# Substitutions in a minibinder against a Bacteroidales DUF5012 protein

The surface this binder covers is made largely of loops, with aromatic side chains lying beside arginines. It belongs to a DUF5012 domain-containing protein from Bacteroidales. All structures and binding effects described here come from calculation, and none is measured.

Target, possibly one domain of the protein: MKKYKYSLIIISALFFLSCEKETEGVSRITYYVDLTLKGNPVEFTALGSSFEDPGWTAIQEGEDVSDDVTVTGSVDTDQVGLYTISYSAANVDGFEKNVSRRVVVYDPTPSSLESGVYKVSKSSNRTSFGTGPGASGSSEFATEPTILIYQVSPGEFYTSDFIGGYYEVGRGYGPDYAMAGHFILNDDLSITHIDSRIPGWGDGLDDVVNGSYTLETETLAFTAQYASSYDFNIIATKQ

Starting binder: MPKTEDEIKREFERAHGFTFDEFLAYIEAETGSSEPDAATIFRYFKAMFGTPPIYLDQLIDALEAA

Co-folded model of the target and the binder:
Amino acid sequence: MKKYKYSLIIISALFFLSCEKETEGVSRITYYVDLTLKGNPVEFTALGSSFEDPGWTAIQEGEDVSDDVTVTGSVDTDQVGLYTISYSAANVDGFEKNVSRRVVVYDPTPSSLESGVYKVSKSSNRTSFGTGPGASGSSEFATEPTILIYQVSPGEFYTSDFIGGYYEVGRGYGPDYAMAGHFILNDDLSITHIDSRIPGWGDGLDDVVNGSYTLETETLAFTAQYASSYDFNIIATKQ
Amino acid sequence: MPKTEDEIKREFERAHGFTFDEFLAYIEAETGSSEPDAATIFRYFKAMFGTPPIYLDQLIDALEAA
């Protein structure tokens, strides 16, 4: 009874949207701007240094239009954090090409753990404990997602995703499903969880356990425990 | 006690007014696929109901394990 009501409403709305389509686009070729960033998609800058944007190129139908790119966003090099610079270029028909760069401002205090981009090993997995539905899964790490790890104050680090991209990338849920947070690197190279939050669900990890950093391989390994149900066994190596 | 797959499916039905299987059938009608991926299921749920709860991820686990 309730089920047919939702189906009918949604189908009707989509039908009306489809009725406004025409065939004009079939007979016309639209050339989007070819907008490419120079440098890295994530740039690292030490707190107190200057940031120099590596630049970009923009080509429209063989013509250099790089001066027409709109740049928004800024980097405060006096404040540790993660910043976004957005780049936009519209073609003659007003269709935009958009790209972005991330910039990390990190605390450069010497540490055994190097700030940088870390590649999550496809040997990482999620295991579940309990009788609920769940899967042990390493296929979600097959693309070897990258995460950020950087020092925010002496001995304290931020990570963009304690669960190694399992939901954000592996399941394709998107950026709100990364478990960002902070940890301490201890003198014995173990780690201590401070806080974490996954915006899409609004909670954080139960804990991070068995964490260790291996200097020789520049590899951080740990278990992120979530929802009283999952262990995310993460292995991440500096790029 | 951890919740079973059946308990989670009943929670889905109570919360939304149709079963998870009926939700998958709706997605199939919209996309032409009888095996939508996790991202598609999540996207459709967000569009219809807002923020997906963790139990949707657990139902997707069960679906992909089958």

The binder has 66 residues, so higher numbers always denote the target. Each variant is compared with the parent sequence, the best design so far, which changes only when a variant is adopted.

## E30Y + A39W

Binder Glu30, in helix 2, has no steady target contact. Ala39, in helix 3, touches target Gly172 and forms a backbone-to-backbone hydrogen bond with Arg171. Predicted affinity is much lower, and no reliable binding mode emerges. Tryptophan may crowd this close approach, although the tyrosine could also be responsible.

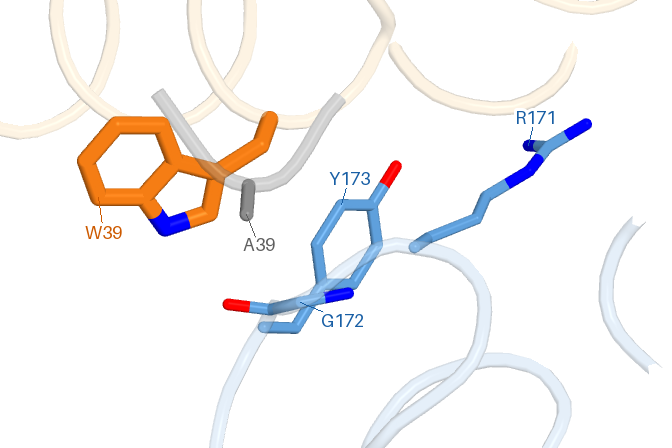
A39W beside target Arg171, Gly172 and Tyr173, with the old side chain gray, the new one orange and target residues blue. Only one of the repeated predictions is pictured each time, with dashes for its possible hydrogen bonds; a bond that most other predictions lack is treated as absent in the text.

## D57V + E64F

Both binder acids lie in helix 4. Asp57 forms salt bridges with target Arg126 and Arg171, hydrogen-bonds to Tyr167 and Tyr173, and touches Trp201. Glu64 pairs with Arg171 but sits near negatively charged Glu140. The calculation strongly disfavors the variant, leaving its placement uncertain. Removing both charges probably deprives the arginines of partners.

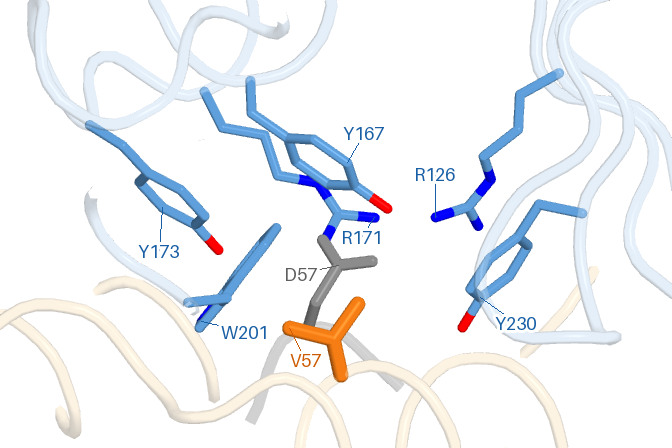
D57V with target Arg126, Tyr167, Arg171 and Tyr173.

## D61Y

Binder Asp61, in helix 4, pairs with target Arg126 and Arg171 and touches Gly134. Tyrosine is predicted to weaken binding. It rests against Arg171 and hydrogen-bonds to the backbone of Gly137 and Ser138, while binder Gln58 gains a bond to Tyr230. These apparently cannot offset the lost salt bridges and the packing lost at binder Ile8, Ala38 and Asp57.

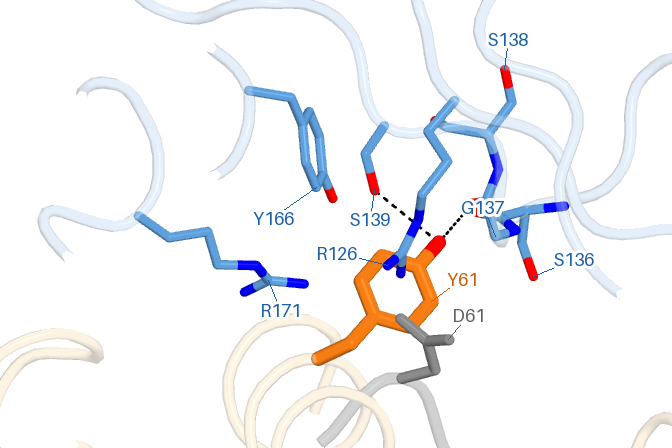
D61Y with target Arg126, Gly137, Ser138 and Arg171.

## P2K + F42V

Binder Pro2, in the N-terminal loop, lies against target Gly130 and Thr131. Phe42, in helix 3, meets Tyr173, Tyr177 and Trp201. The result is a large predicted loss, with no dependable model of the complex. Valine is probably too small to span the aromatic cluster, though the lysine's share is unknown.

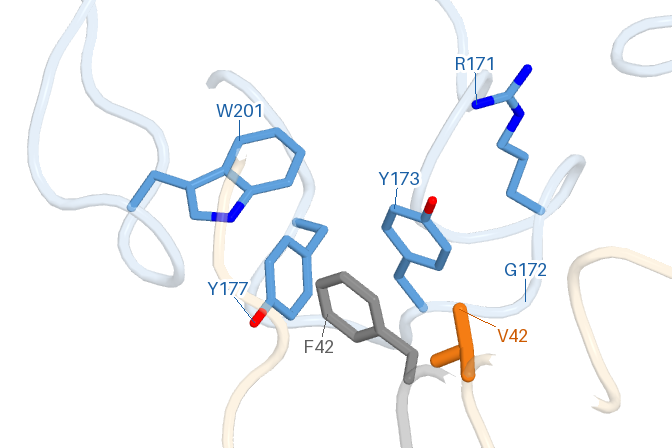
F42V with target Tyr173, Tyr177 and Trp201.

## A38P + I60L

Binder Ala38, in helix 3, contacts target Arg171, while Ile60, in helix 4, only grazes Arg171 and Tyr173. Together the substitutions are expected to hurt. Leu60 settles against Tyr173, but Pro38 scarcely reaches either residue. Looser packing on Arg171 may outweigh the leucine's new contact.

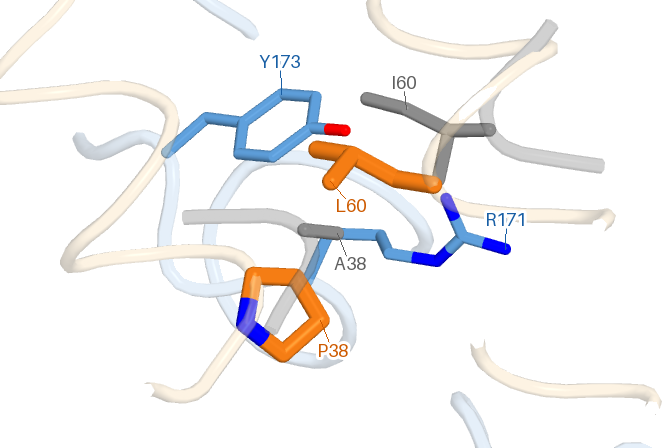
A38P + I60L with target Arg171 and Tyr173.

## I60E

Here binder Ile60, at the edge of target Arg171 and Tyr173, changes alone. Predicted affinity falls sharply, and the binder cannot be placed with confidence. A nearby arginine does not guarantee a useful salt bridge: glutamate may be costly to bury, or may repel the binder's neighboring acids.

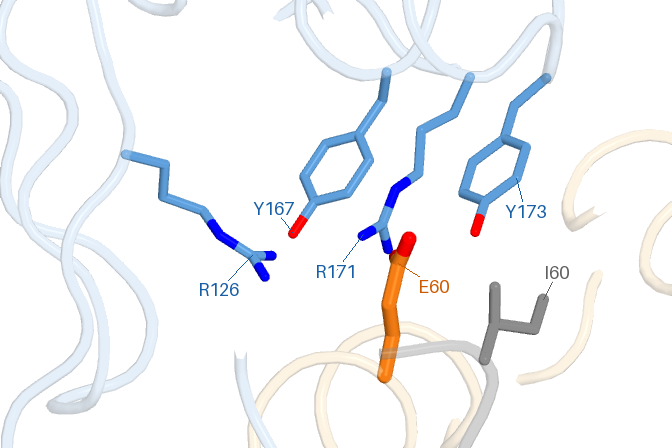
I60E laid onto the parent's pose, with target Arg126, Arg171 and Tyr173.

## K3R + I54N

Binder Lys3, in the N-terminal loop, brushes target Gly132 and Pro133. Ile54, in helix 4, rests on Trp201 and Tyr226. This pair is disfavored by the calculation. Arg3 finds no steady partner, Asn54 keeps only Trp201, and binder Asp57 loses packing against Tyr173 and Trp201. Asparagine may offer too little nonpolar surface to cover both rings.

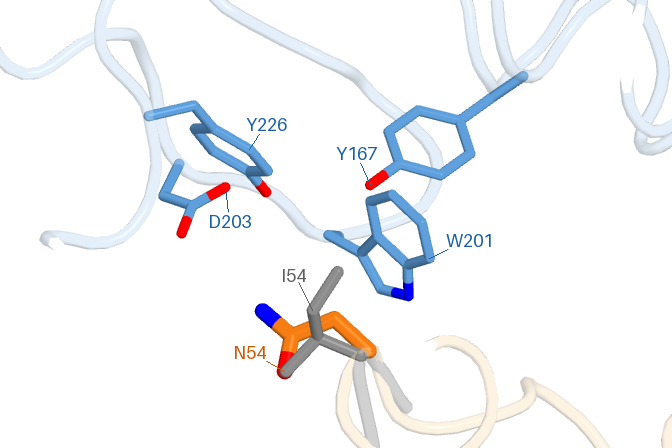
I54N with target Trp201, Asp203 and Tyr226.

## Y26F + Q58N

Binder Tyr26, in helix 2, makes no lasting target contact, and Gln58, in helix 4, lightly touches Pro133 and Tyr230. Predicted affinity is lower. Phe26 grazes the target's Ser12 and Ala13, and Asn58 hydrogen-bonds to Tyr230, but binder Asp57 loses its packing on Tyr173. The new bond may come at the expense of that neighbor's fit.

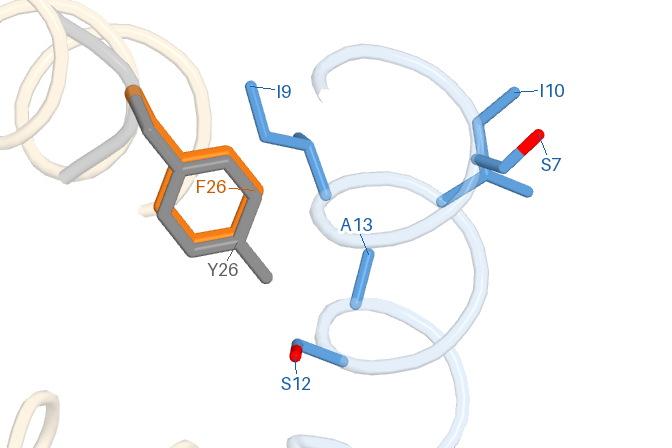
Y26F with target Ser12 and Ala13.

## T51I + P52L

In the binder loop before helix 4, Thr51 skims target Tyr177 and Gly200, and Pro52 hydrogen-bonds through its backbone to Trp201. The variant gives a predicted loss. Ile51 has no steady contact. Leu52 keeps the bond and lies against Tyr173 and Tyr177, but binder Phe42 loses Trp201. Leucine may compete with Phe42 for space, or the loop may need proline's rigidity.

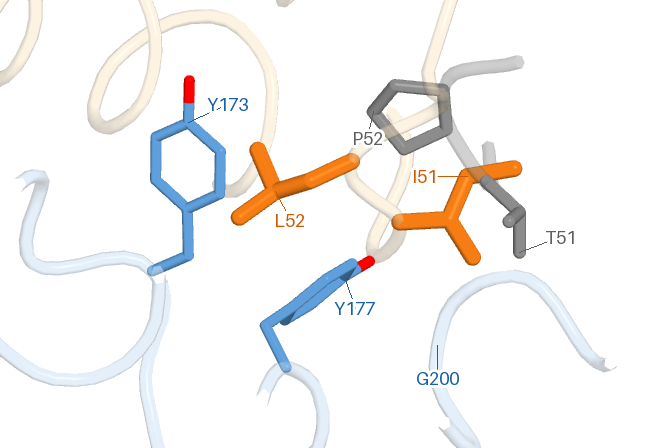
T51I + P52L with target Tyr173, Tyr177 and Gly200.

## F42Y

This substitution adds a hydroxyl to the binder ring that contacts target Tyr173, Tyr177 and Trp201. It is expected to hurt binding. Tyr42 keeps both tyrosine contacts but trades packing on Trp201 for a hydrogen bond, suggesting that this cluster prefers a wholly nonpolar ring.

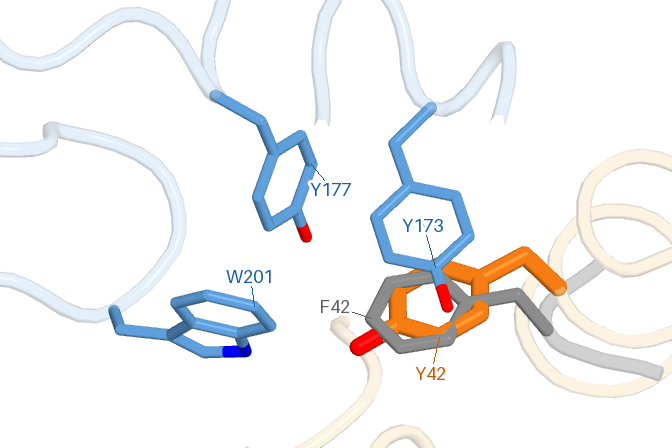
F42Y with target Tyr173, Tyr177 and Trp201.

## D57M

Binder Asp57, which links target Arg126, Arg171, Tyr167 and Tyr173, now changes alone. Methionine is predicted to weaken binding greatly, and no reliable complex results. Despite the aromatic surroundings, this position appears to need a carboxylate for the arginines and tyrosine hydroxyls.

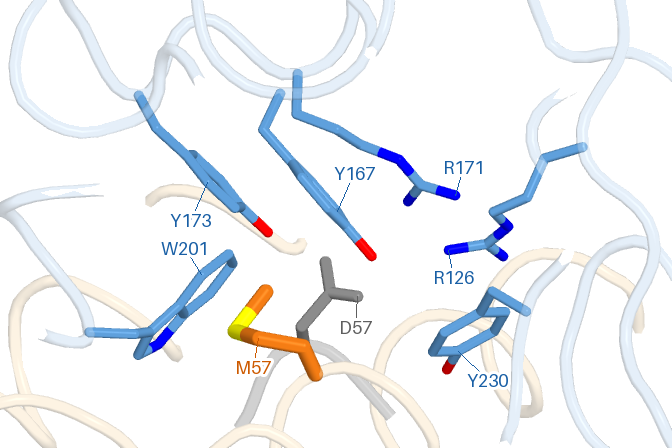
D57M with target Arg126, Tyr167, Arg171 and Tyr173.

## D61F

Phenylalanine replaces binder Asp61, another partner of target Arg126 and Arg171. The predicted loss is large, and the binding mode is unresolved. Like tyrosine, phenylalanine gives up the salt bridges, and its lack of a hydroxyl for the backbone bonds may explain why it fares worse still.

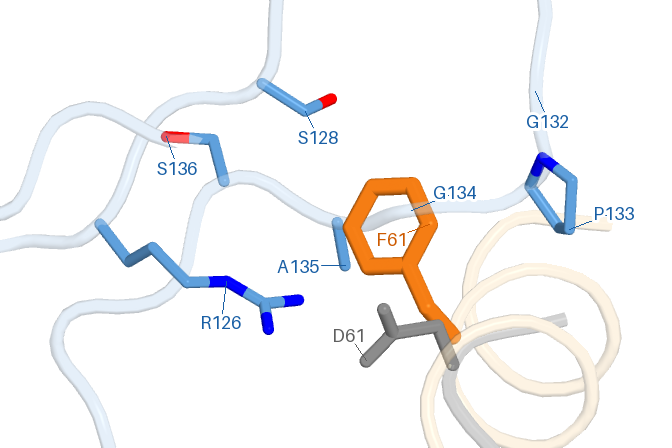
D61F laid onto the parent's pose, with target Arg126, Pro133 and Gly134.

## A39Y + D57V

These substitutions alter binder Ala39, against target Arg171 and Gly172, and Asp57, paired with Arg126 and Arg171. The calculation strongly disfavors them and yields no trustworthy placement. Given D57M, losing the aspartate could be enough, so little can be concluded about Tyr39.

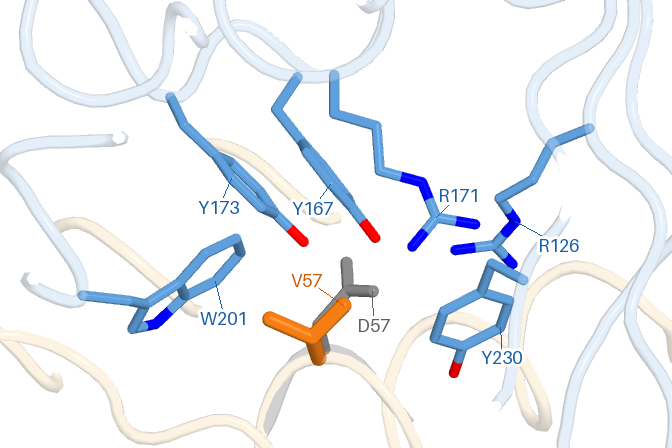
D57V laid onto the parent's pose, with target Arg126, Tyr167, Arg171 and Tyr173.

## I54R

Binder Ile54, lying on target Trp201 and Tyr226, becomes arginine. Predicted affinity is much higher, and this variant becomes the parent sequence. Arg54 keeps both ring contacts, hydrogen-bonds to Tyr226 and forms a salt bridge with Asp203. Its long side chain seems to preserve the packing that asparagine loses while delivering a complementary charge.

The binder also shifts: Ala38 meets target Tyr173, the Pro52 backbone bonds to Tyr177, and Glu64 moves clear of Glu140.

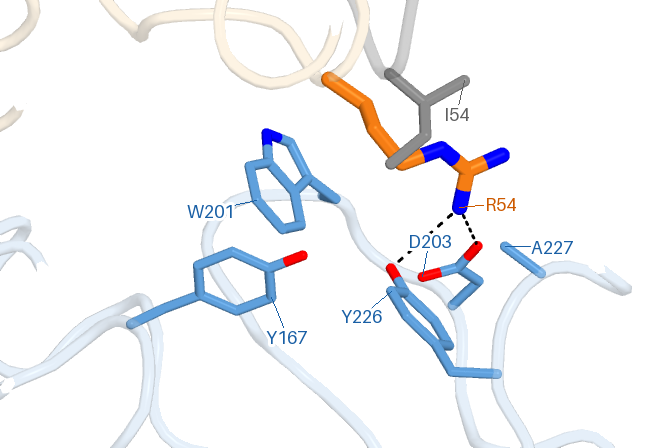
I54R with target Trp201, Asp203 and Tyr226.

## A25D + F42R

Binder Ala25, in helix 2, has no steady target contact, whereas Phe42 lies among Tyr173, Tyr177 and Trp201. Against the new parent, the pair brings a large predicted loss and an uncertain binding mode. A charge in the aromatic cluster is a likely cause, though Asp25 could also destabilize its helix.

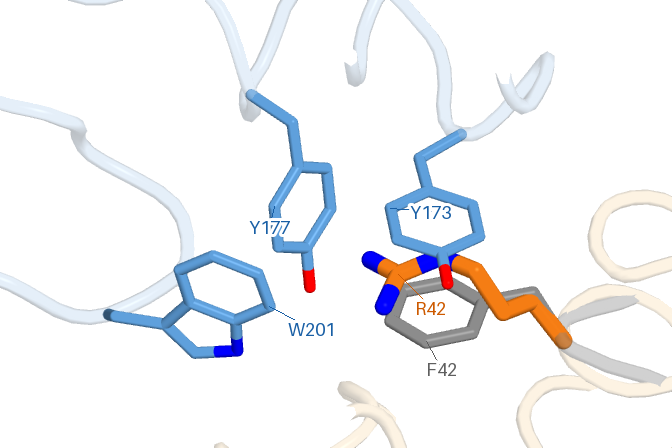
F42R laid onto the parent's pose, with target Tyr173, Tyr177 and Trp201.

## A39R

Binder Ala39 touches target Gly172 and bonds to the Arg171 backbone. Arginine is disfavored by the calculation. Both contacts survive, but the binder shifts, its Glu5 leaving Pro133 and its Ala38 leaving Tyr173. Added bulk, or positive charge near Arg171, may be responsible.

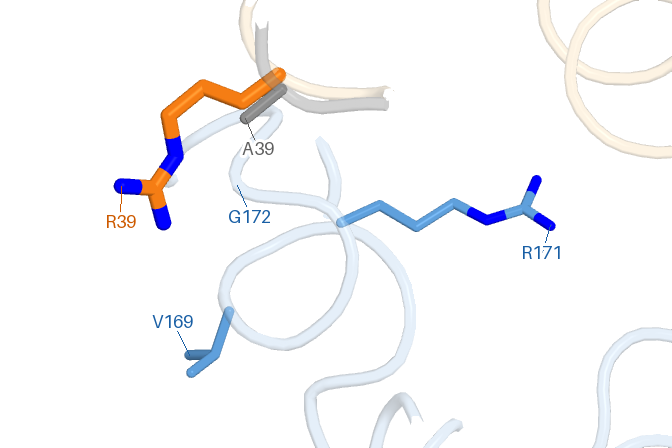
A39R with target Val169, Arg171 and Gly172.

## K3E + F18I

Both positions lie in binder loops. Lys3 only brushes target Gly132 and Pro133, and Phe18 has no steady target contact. The pair is predicted to strengthen binding and is adopted. Glu3 merely grazes Thr131, Gly132 and Pro133, and Ile18 still has no steady partner. The binder shifts, and its Asp61 loses a hydrogen bond to Tyr230. These contacts do not explain the predicted gain, and neither substitution can be credited alone.

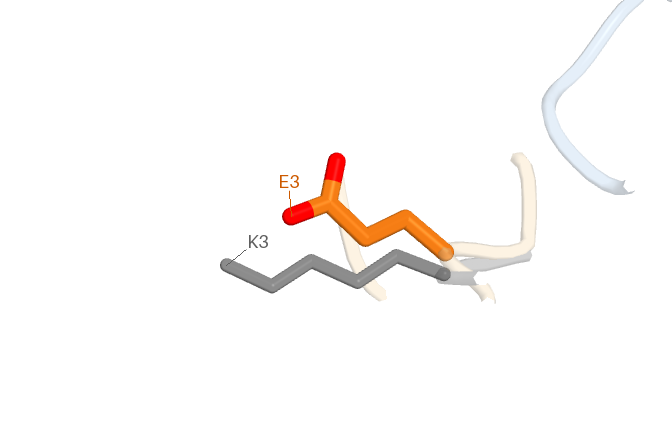
K3E with the old binder laid onto the new pose and no target residue close enough to draw.

## What this target wants from a binder

The best design carries K3E + F18I + I54R. Its interface is modeled with confidence, and the calculation strongly favors it over the start.

Final binder: MPETEDEIKREFERAHGITFDEFLAYIEAETGSSEPDAATIFRYFKAMFGTPPRYLDQLIDALEAA

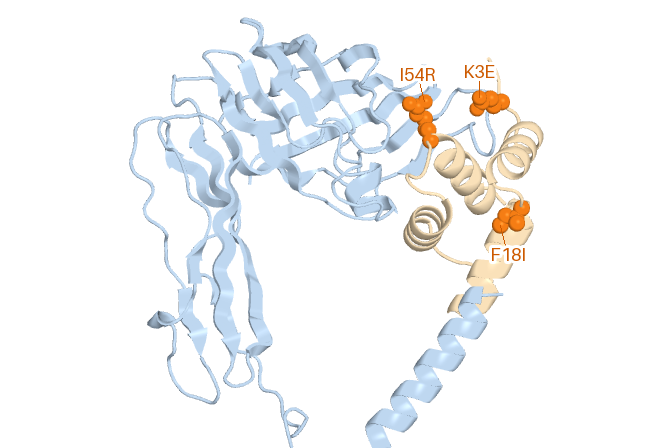
The final complex, with the target pale blue, the binder pale orange and side chains that differ from the start as orange spheres.

The predictions favor aspartates at binder positions 57 and 61, facing target Arg126 and Arg171, with Glu64 also pairing with Arg171. They favor phenylalanine at 42 against Tyr173, Tyr177 and Trp201, and arginine at 54, which covers Trp201 and Tyr226 while reaching Asp203. Small Ala39 appears to suit the close backbone approach at Arg171. Binder Ala38, Pro52 and Ile60 support this center, while Glu5, Ile8, Gln58 and Ala62 surround target Pro133.

The predictions argue against nonpolar or aromatic replacements for the two aspartates, polar groups at 42, a large side chain at 39 and an acid at 60. New hydrogen bonds are not expected to help when they cost existing packing or salt bridges.